# A nanobody against a PRD domain-containing protein

A helix-borne phenylalanine, flanked in the site by acidic and aliphatic side chains, marks the surface this nanobody covers. The target is a PRD domain-containing protein from Erysipelotrichales, possibly just one domain of it. Every structure and binding effect here is computed, not measured, and may be mistaken.

Target sequence: FITLHIHSAISVNKVGQSMEVMRVIREFFKKLQADLNIRIDANSLSYIRLMNHIKFLLLRLNNNEELQMDITEFTKEKFPFAYEQARVLCEQLSHVLRKDLPDSELGYLALHMERILSSTSIS

Starting nanobody: QVQLVESGGGLVQAEGSLRLSCLVSGDFSSAYAMGWYRQAPGKQREFVARIFRSDSTNYADSVRGRFTISKDNSKKTLYLQMGSLQPEDTAVYYCRLDWRNAYWGQGTQVTVSS

Predicted starting complex, target first:
């Protein structure tokens, strides 16, 4: 009984956290599409890659691990608009997760953001 | 290539108004966002206002309600209407266009005297 309750609480907590992250991402891209007057396909390879990256980001945070390479300054210089959008998403994720994301995560989110933006069409 | 030329700066008394213009040569309509930044002597360049492709806007708190950003796609021109100007608004104002890269103009001086 105690074991079942612990497993249920862990499962519900992980499901609840994933649902909140998905809501943040969905709302972020809804606003981005509106602001830029573009369509972003959630079935696209670039979007799926972002979602997979965020999944592993959550695992790294849970294990207190950080990425070995920090590409944040590179992406800020080369893709300044994508970088700024990633910064906004990163802040929104930090609020939901109640954790500061390591700076290295921003660089990779910016790279994924650039890939999504470069593959979009004007709606 | 994209070139940006600002104009409309000058000397104005406090509580006065100015309208800045930024003429964009090259591709205007594909930009994700356009904006104005300013740099006062001895300070870092700071954000003033941004307009997105959809015409939605952002403003720095220090200028909200006093400044209005707009654009005219047919004239390839970005505008900043500045009202209720104060000496603290004195700066070089830069036009910025956001695409995959960022493009900057050369700047136009705005000086607000008391």
């Amino acid at each position: 009984f105690i074991t079942l309750h612990i497993h249920s609480a862990i499962s519900v907590n992980k499901v609840g956290q994933s649902m909140e992250v998905m809501r943040v991402i969905r709302e972020f891209f809804k606003k981005l599409q509106a602001d830029l007057n573009i369509r972003i396909d959630a079935n696209s390879l670039s979007y799926i890659r972002l979602m997979n990256h965020i999944k592993f980001l959550l695992l790294r945070l849970n294990n207190n691990e950080e990425l070995q390479m920090d590409i944040t300054e590179f992406t800020k210089e080369k893709f300044p608009f994508a970088y700024e959008q990633a910064r906004v998403l990163c802040e929104q994720l930090s609020h939901v997760l109640r954790k500061d994301l390591p700076d290295s995560e921003l660089g990779y989110l910016a790279l994924h953001m650039e890939r999504i933006l470069s593959s979009t069409s004007i709606s | 290539q994209v070139q940006l030329v600002e104009s409309g700066g000058g000397l104005v008394q406090a509580e006065g108004s100015l309208r800045l213009s930024c003429l964009v040569s090259g591709d205007f309509s594909s930009a994700y966002a356009m904006g104005w930044y300013r740099q006062a002597p001895g300070k870092q360049r700071e954000f003033v206002a941004r307009i997105f492709r959809s015409d939605s806007t952002n403003y720095a708190d220090s200028v909200r309600g006093r400044f209005t950003i707009s654009k005219d796609n047919s004239k390839k021109t970005l505008y900043l209407q500045m009202g209720s100007l104060q000496p603290e608004d004195t700066a070089v104002y830069y036009c910025r266009l956001d695409w995959r890269n960022a493009y900057w103009g050369q700047g136009t001086q705005v000086t607000v005297s008391s």

Numbering is sequential along each chain, not an antibody scheme. Initially, binder Tyr32, Phe52 and Asp98 surround that phenylalanine, target Phe81. CDR2 meets target Ala34, Asp35 and Leu36, while CDR3 reaches target Pro80 and Glu114. All replacements are in the binder, and each mutant is compared with its parent, the best design so far.

## The CDR2 and CDR3 contacts

Q: What happens with Phe52 to Tyr and Ser54 to Gly in CDR2?

A: The mutant is predicted to bind better and becomes the parent. Tyr52 still packs against target Asp35 but leaves Phe81. Gly54 gives up serine's hydrogen bonds to the target backbone while keeping the main-chain bond to Asp35. Elsewhere, binder Arg100 gains packing on target Glu114, Tyr32 loses a hydrogen bond, and Ala102 loosens. Neither replacement can be credited alone.

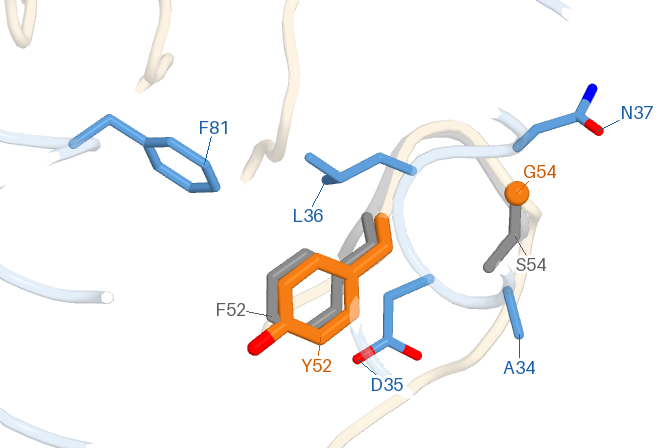
Phe52 to Tyr and Ser54 to Gly near target Ala34, Asp35 and Phe81, with old side chains gray, new ones orange and target residues blue. Here and below, any dashes link polar atoms that lie close in one sampled model; the discussion ignores those that don't recur across predictions.

Q: How does Ala102 to Val, in CDR3, fare?

A: Predicted binding is worse. Alanine only grazes target Pro80, and valine packs against it, but binder Arg100 loses its packing on target Glu114. The extra bulk may nudge the loop out of place.

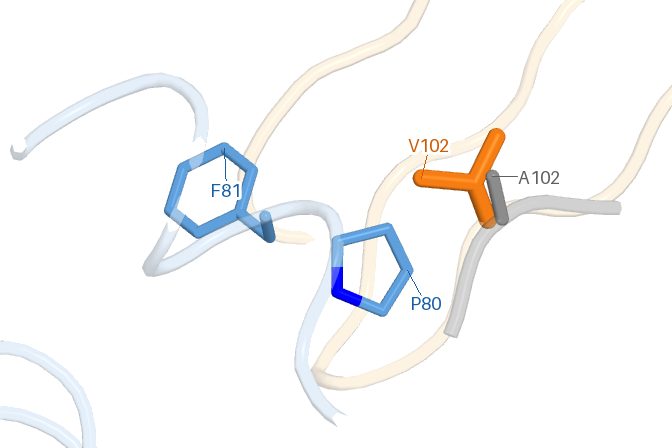
Ala102 to Val beside target Pro80 and Phe81.

Q: What about Arg100 to Tyr, also in CDR3?

A: This mutant is predicted to bind far worse. Arginine packs against target Phe79 and Glu114 and forms a salt bridge with the glutamate. Tyrosine cannot supply that charge, which may be why no reliable pose emerges.

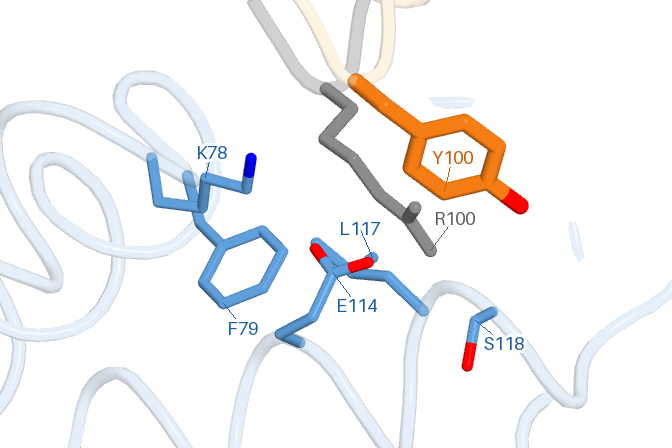
Arg100 to Tyr near target Phe79 and Glu114.

## Around target Asp35 and Leu36

Q: What follows from Tyr52 to Asn with Ser56 to Asn?

A: The prediction is much worse binding. In the parent, Tyr52 packs against target Asp35 and Ser56 hydrogen-bonds to it. The mutant's placement is uncertain; losing the ring, the short hydroxyl side chain or both could be responsible.

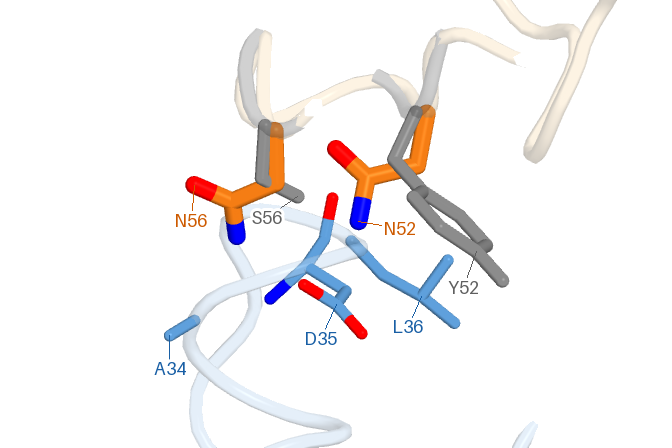
Tyr52 to Asn and Ser56 to Asn near target Ala34, Asp35 and Leu36.

Q: How do Tyr32 to Phe in CDR1 and Arg53 to Tyr in CDR2 do together?

A: They are predicted to bind far worse, with no dependable pose. The parent's Tyr32 rests on target Leu36 and Phe81. Its Arg53 hydrogen-bonds to the Leu36 backbone and packs against Leu36 and Ile122, a dual role that a rigid ring may struggle to copy.

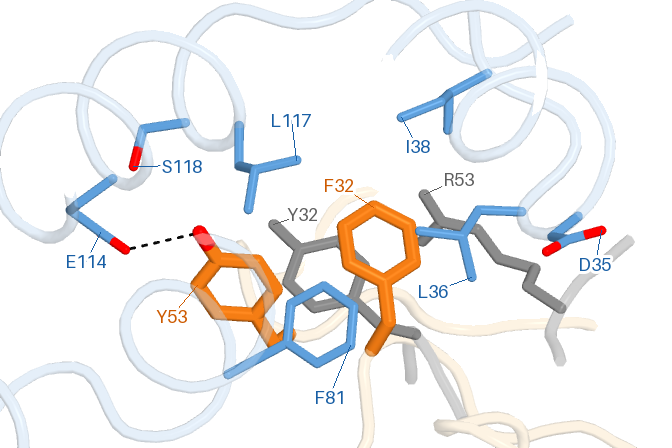
Tyr32 to Phe and Arg53 to Tyr near target Leu36 and Phe81.

Q: And Tyr52 to Phe with Arg53 to Tyr?

A: Again the mutant is predicted to bind much worse. The parent's contacts with target Asp35, Leu36 and Ile122 give way to an unsettled complex. The starting design accommodates Phe52, so suspicion falls on Tyr53.

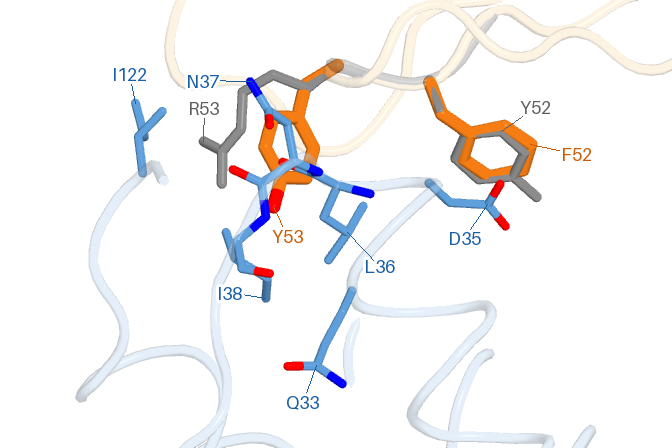
Tyr52 to Phe and Arg53 to Tyr near target Asp35, Leu36 and Ile122.

Q: What comes of Tyr52 to Leu with Ala102 to Lys?

A: Far worse binding is predicted, and the nanobody cannot be placed with confidence. The pair removes the ring against target Asp35 and puts a long, charged chain where alanine skims target Pro80. Their effects cannot be separated here.

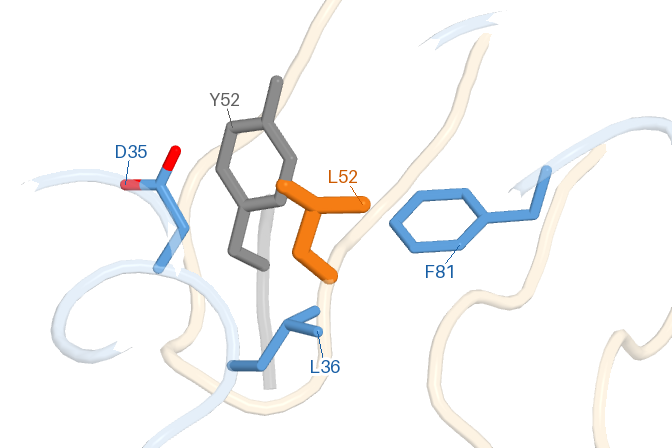
Tyr52 to Leu near target Asp35, Leu36 and Phe81.

## The rim and the Phe81 patch

Q: What is the effect of Phe28 to Ile in CDR1 with Asn101 to Leu in CDR3?

A: This pair is predicted to bind better, and both replacements carry forward. Position 28 makes no lasting target contact before or after. Asn101 brushes target Lys78 and Pro80, and leucine adds a faint touch on Glu77. Such light contacts do not explain the gain.

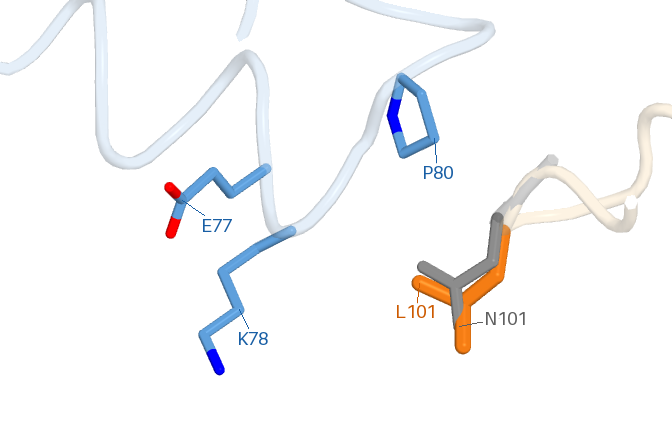
Asn101 to Leu beside target Glu77, Lys78 and Pro80.

Q: How does Tyr32 to Lys with Tyr52 to Asp fare?

A: Predicted binding is far worse, with no trustworthy pose. In this parent both rings lie against target Phe81, with Tyr32 also on Leu36 and Tyr52 on Asp35. Asp52 would bring a negative charge beside the target's aspartate, a plausible repulsion, though Lys32 may also contribute.

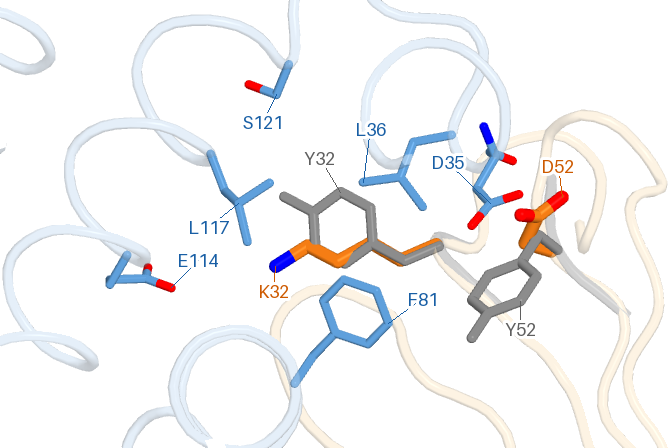
Tyr32 to Lys and Tyr52 to Asp near target Asp35, Leu36 and Phe81.

Q: What about Asp98 to Lys and Ala102 to Ile, both in CDR3?

A: The mutant is predicted to bind much worse, and its position is unresolved. The parent's Asp98 packs against target Phe81, while Ala102 lightly meets Pro80. Both replacements add bulk and one reverses a charge, so either could disturb this edge.

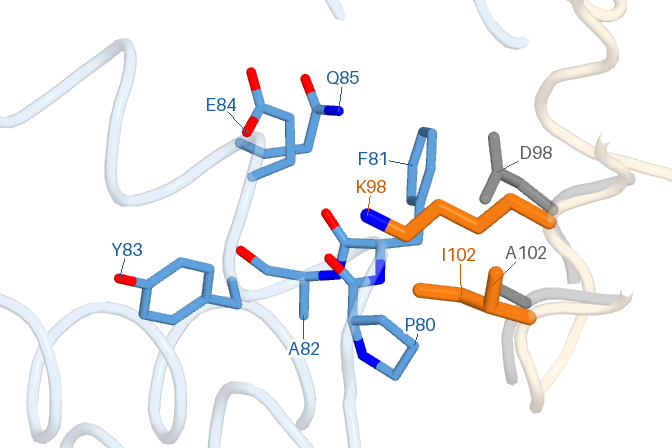
Asp98 to Lys and Ala102 to Ile near target Pro80 and Phe81.

Q: What does Arg53 to Tyr with Ser56 to Asn do?

A: Binding is predicted to be far worse, and no clear complex forms. The pair replaces side chains that hydrogen-bond to the target's Leu36 backbone and to Asp35. Each replacement has appeared in other poorly ranked pairs, but never alone.

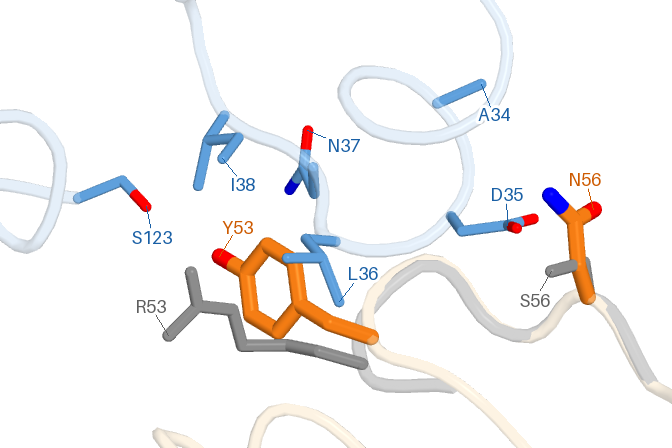
Arg53 to Tyr and Ser56 to Asn near target Asp35 and Leu36.

Q: And Asp55 to Ser in CDR2 with Arg100 to Gly?

A: Much worse binding is predicted. Position 55 has no steady target contact either way. Arg100's salt bridge to target Glu114 disappears, and the nanobody adopts a different pose, with Gly100 just grazing target Pro80, Phe81 and Glu84. Losing arginine is the likelier cause.

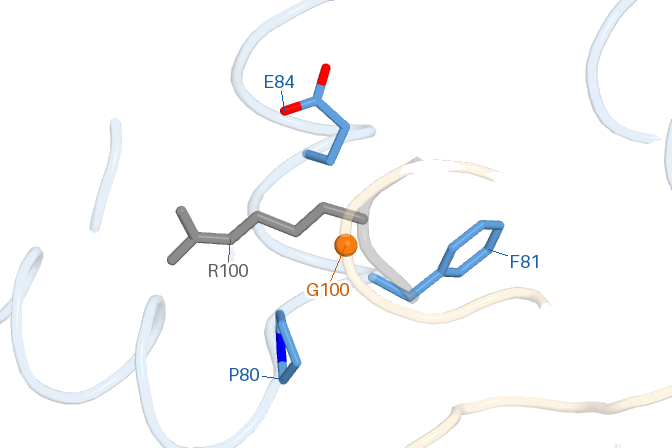
Arg100 to Gly near target Pro80, Phe81 and Glu84.

## The CDR2 turn and the CDR1 face

Q: What happens with Gly54 to Asn?

A: The mutant is predicted to bind far worse and lacks a convincing pose. Gly54 makes a main-chain hydrogen bond with target Asp35. That close approach may leave room for glycine or the original serine, but little more.

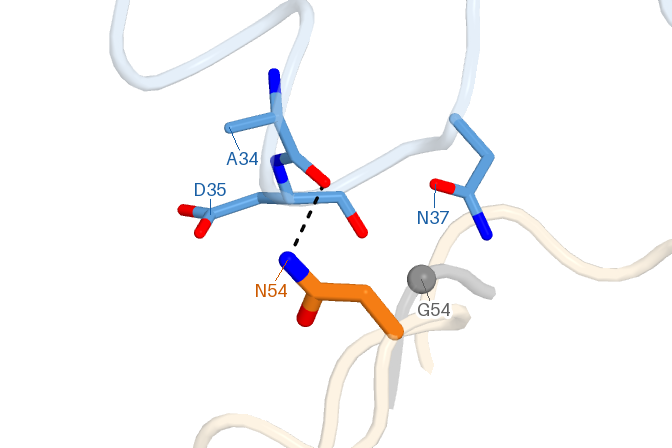
Gly54 to Asn near target Ala34, Asp35 and Asn37.

Q: How does Tyr52 to Lys fare?

A: Predicted binding is much worse, with the docking left uncertain. Tyrosine packs against target Asp35 and Phe81. Lysine could in principle pair with the aspartate, so the result suggests that a broad packing surface matters more here than opposite charge.

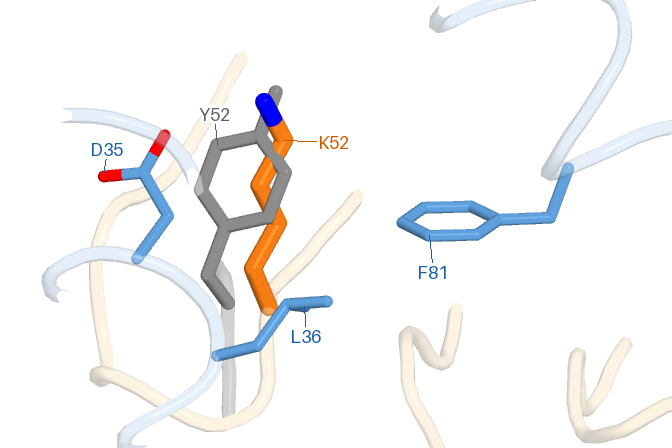
Tyr52 to Lys near target Asp35 and Phe81.

Q: What about Tyr32 to Arg?

A: This mutant is predicted to bind better and takes over as parent. Tyrosine packs against target Leu36 and Phe81; arginine keeps Phe81, trades Leu36 for Leu117 and forms a salt bridge with Glu114. Its long chain and charged tip seem to suit this mixed surface. Binder Arg100 now hydrogen-bonds to the backbone of target Lys78, and Leu101 packs against that lysine.

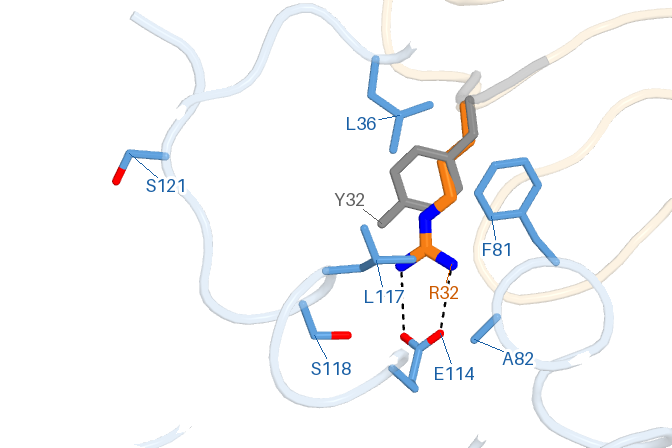
Tyr32 to Arg near target Leu36, Phe81, Glu114 and Leu117.

Q: What follows from Gly54 to His?

A: Far worse binding is predicted, without a reliable pose. As with asparagine, the larger side chain probably crowds the turn where glycine bonds to the backbone of target Asp35.

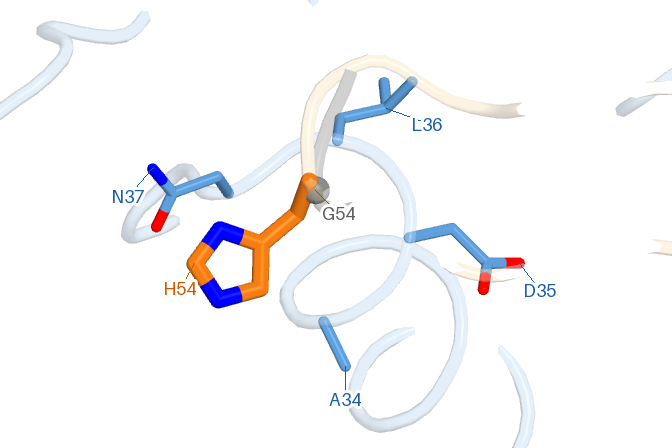
Gly54 to His near target Ala34, Asp35 and Asn37.

Q: How does Tyr52 to Leu do alone?

A: It is predicted to bind worse. Leucine keeps the packing against target Asp35 but loses Phe81. An aliphatic side chain seems only a partial substitute for the ring.

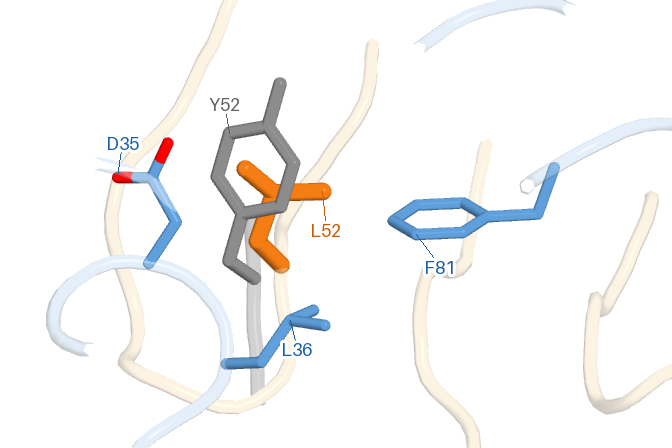
Tyr52 to Leu near target Asp35 and Phe81.

Q: What is the effect of Arg32 to Phe?

A: The prediction is far worse binding. Phenylalanine keeps target Phe81 and Leu117 and adds Leu36 and Ile122, but cannot bridge to Glu114. Binder Arg100 takes up that salt bridge and gives up its bond to target Lys78 and its packing on Phe79 and Glu114. Binder Arg53 gains a bond to the target's Asn37 backbone. Wider hydrophobic contact apparently cannot replace the arrangement that Arg32 supports.

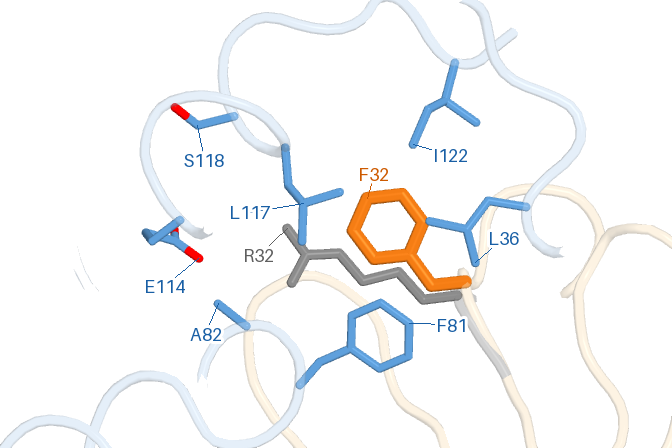
Arg32 to Phe near target Leu36, Phe81, Glu114, Leu117 and Ile122.

## What the target wants

The best design carries Phe28 to Ile, Tyr32 to Arg, Phe52 to Tyr, Ser54 to Gly and Asn101 to Leu. It is predicted to bind far better than the start, with a confidently modelled interface.

Final nanobody: QVQLVESGGGLVQAEGSLRLSCLVSGDISSARAMGWYRQAPGKQREFVARIYRGDSTNYADSVRGRFTISKDNSKKTLYLQMGSLQPEDTAVYYCRLDWRLAYWGQGTQVTVSS

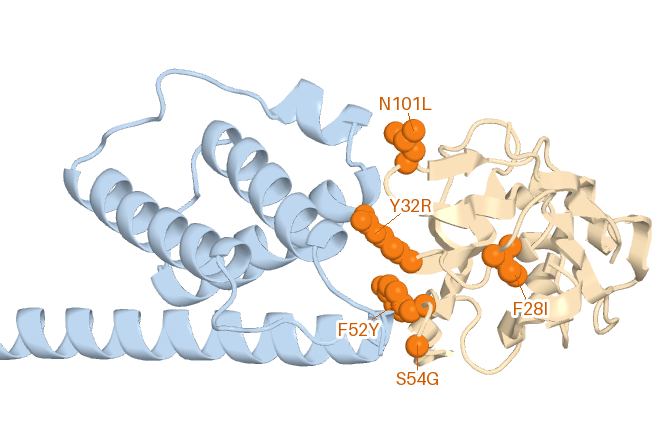
The final complex, with the target pale blue, the binder pale orange and side chains differing from the start as orange spheres.

The predictions favor surrounding target Phe81 with binder Arg32, Ala33, Tyr52 and Asp98. They favor arginine at 32, to pack and pair with target Glu114, and at 100, to lie against target Phe79 and Glu114 and bond to the Lys78 backbone. Leu101 rests on that lysine, though its own contribution is untested.

Along target Asp35 and Leu36, they favor an aromatic ring at binder position 52 and glycine at 54. Arg53 and Ser56 supply hydrogen bonds and look worth keeping, although both were replaced only in pairs. Beside target Pro80, a small Ala102 is preferred.

The predictions argue against bulk at 54 or 102, non-aromatic residues at 52, and trading away the arginine at 32 or 100, even for a ring that offers more hydrophobic surface.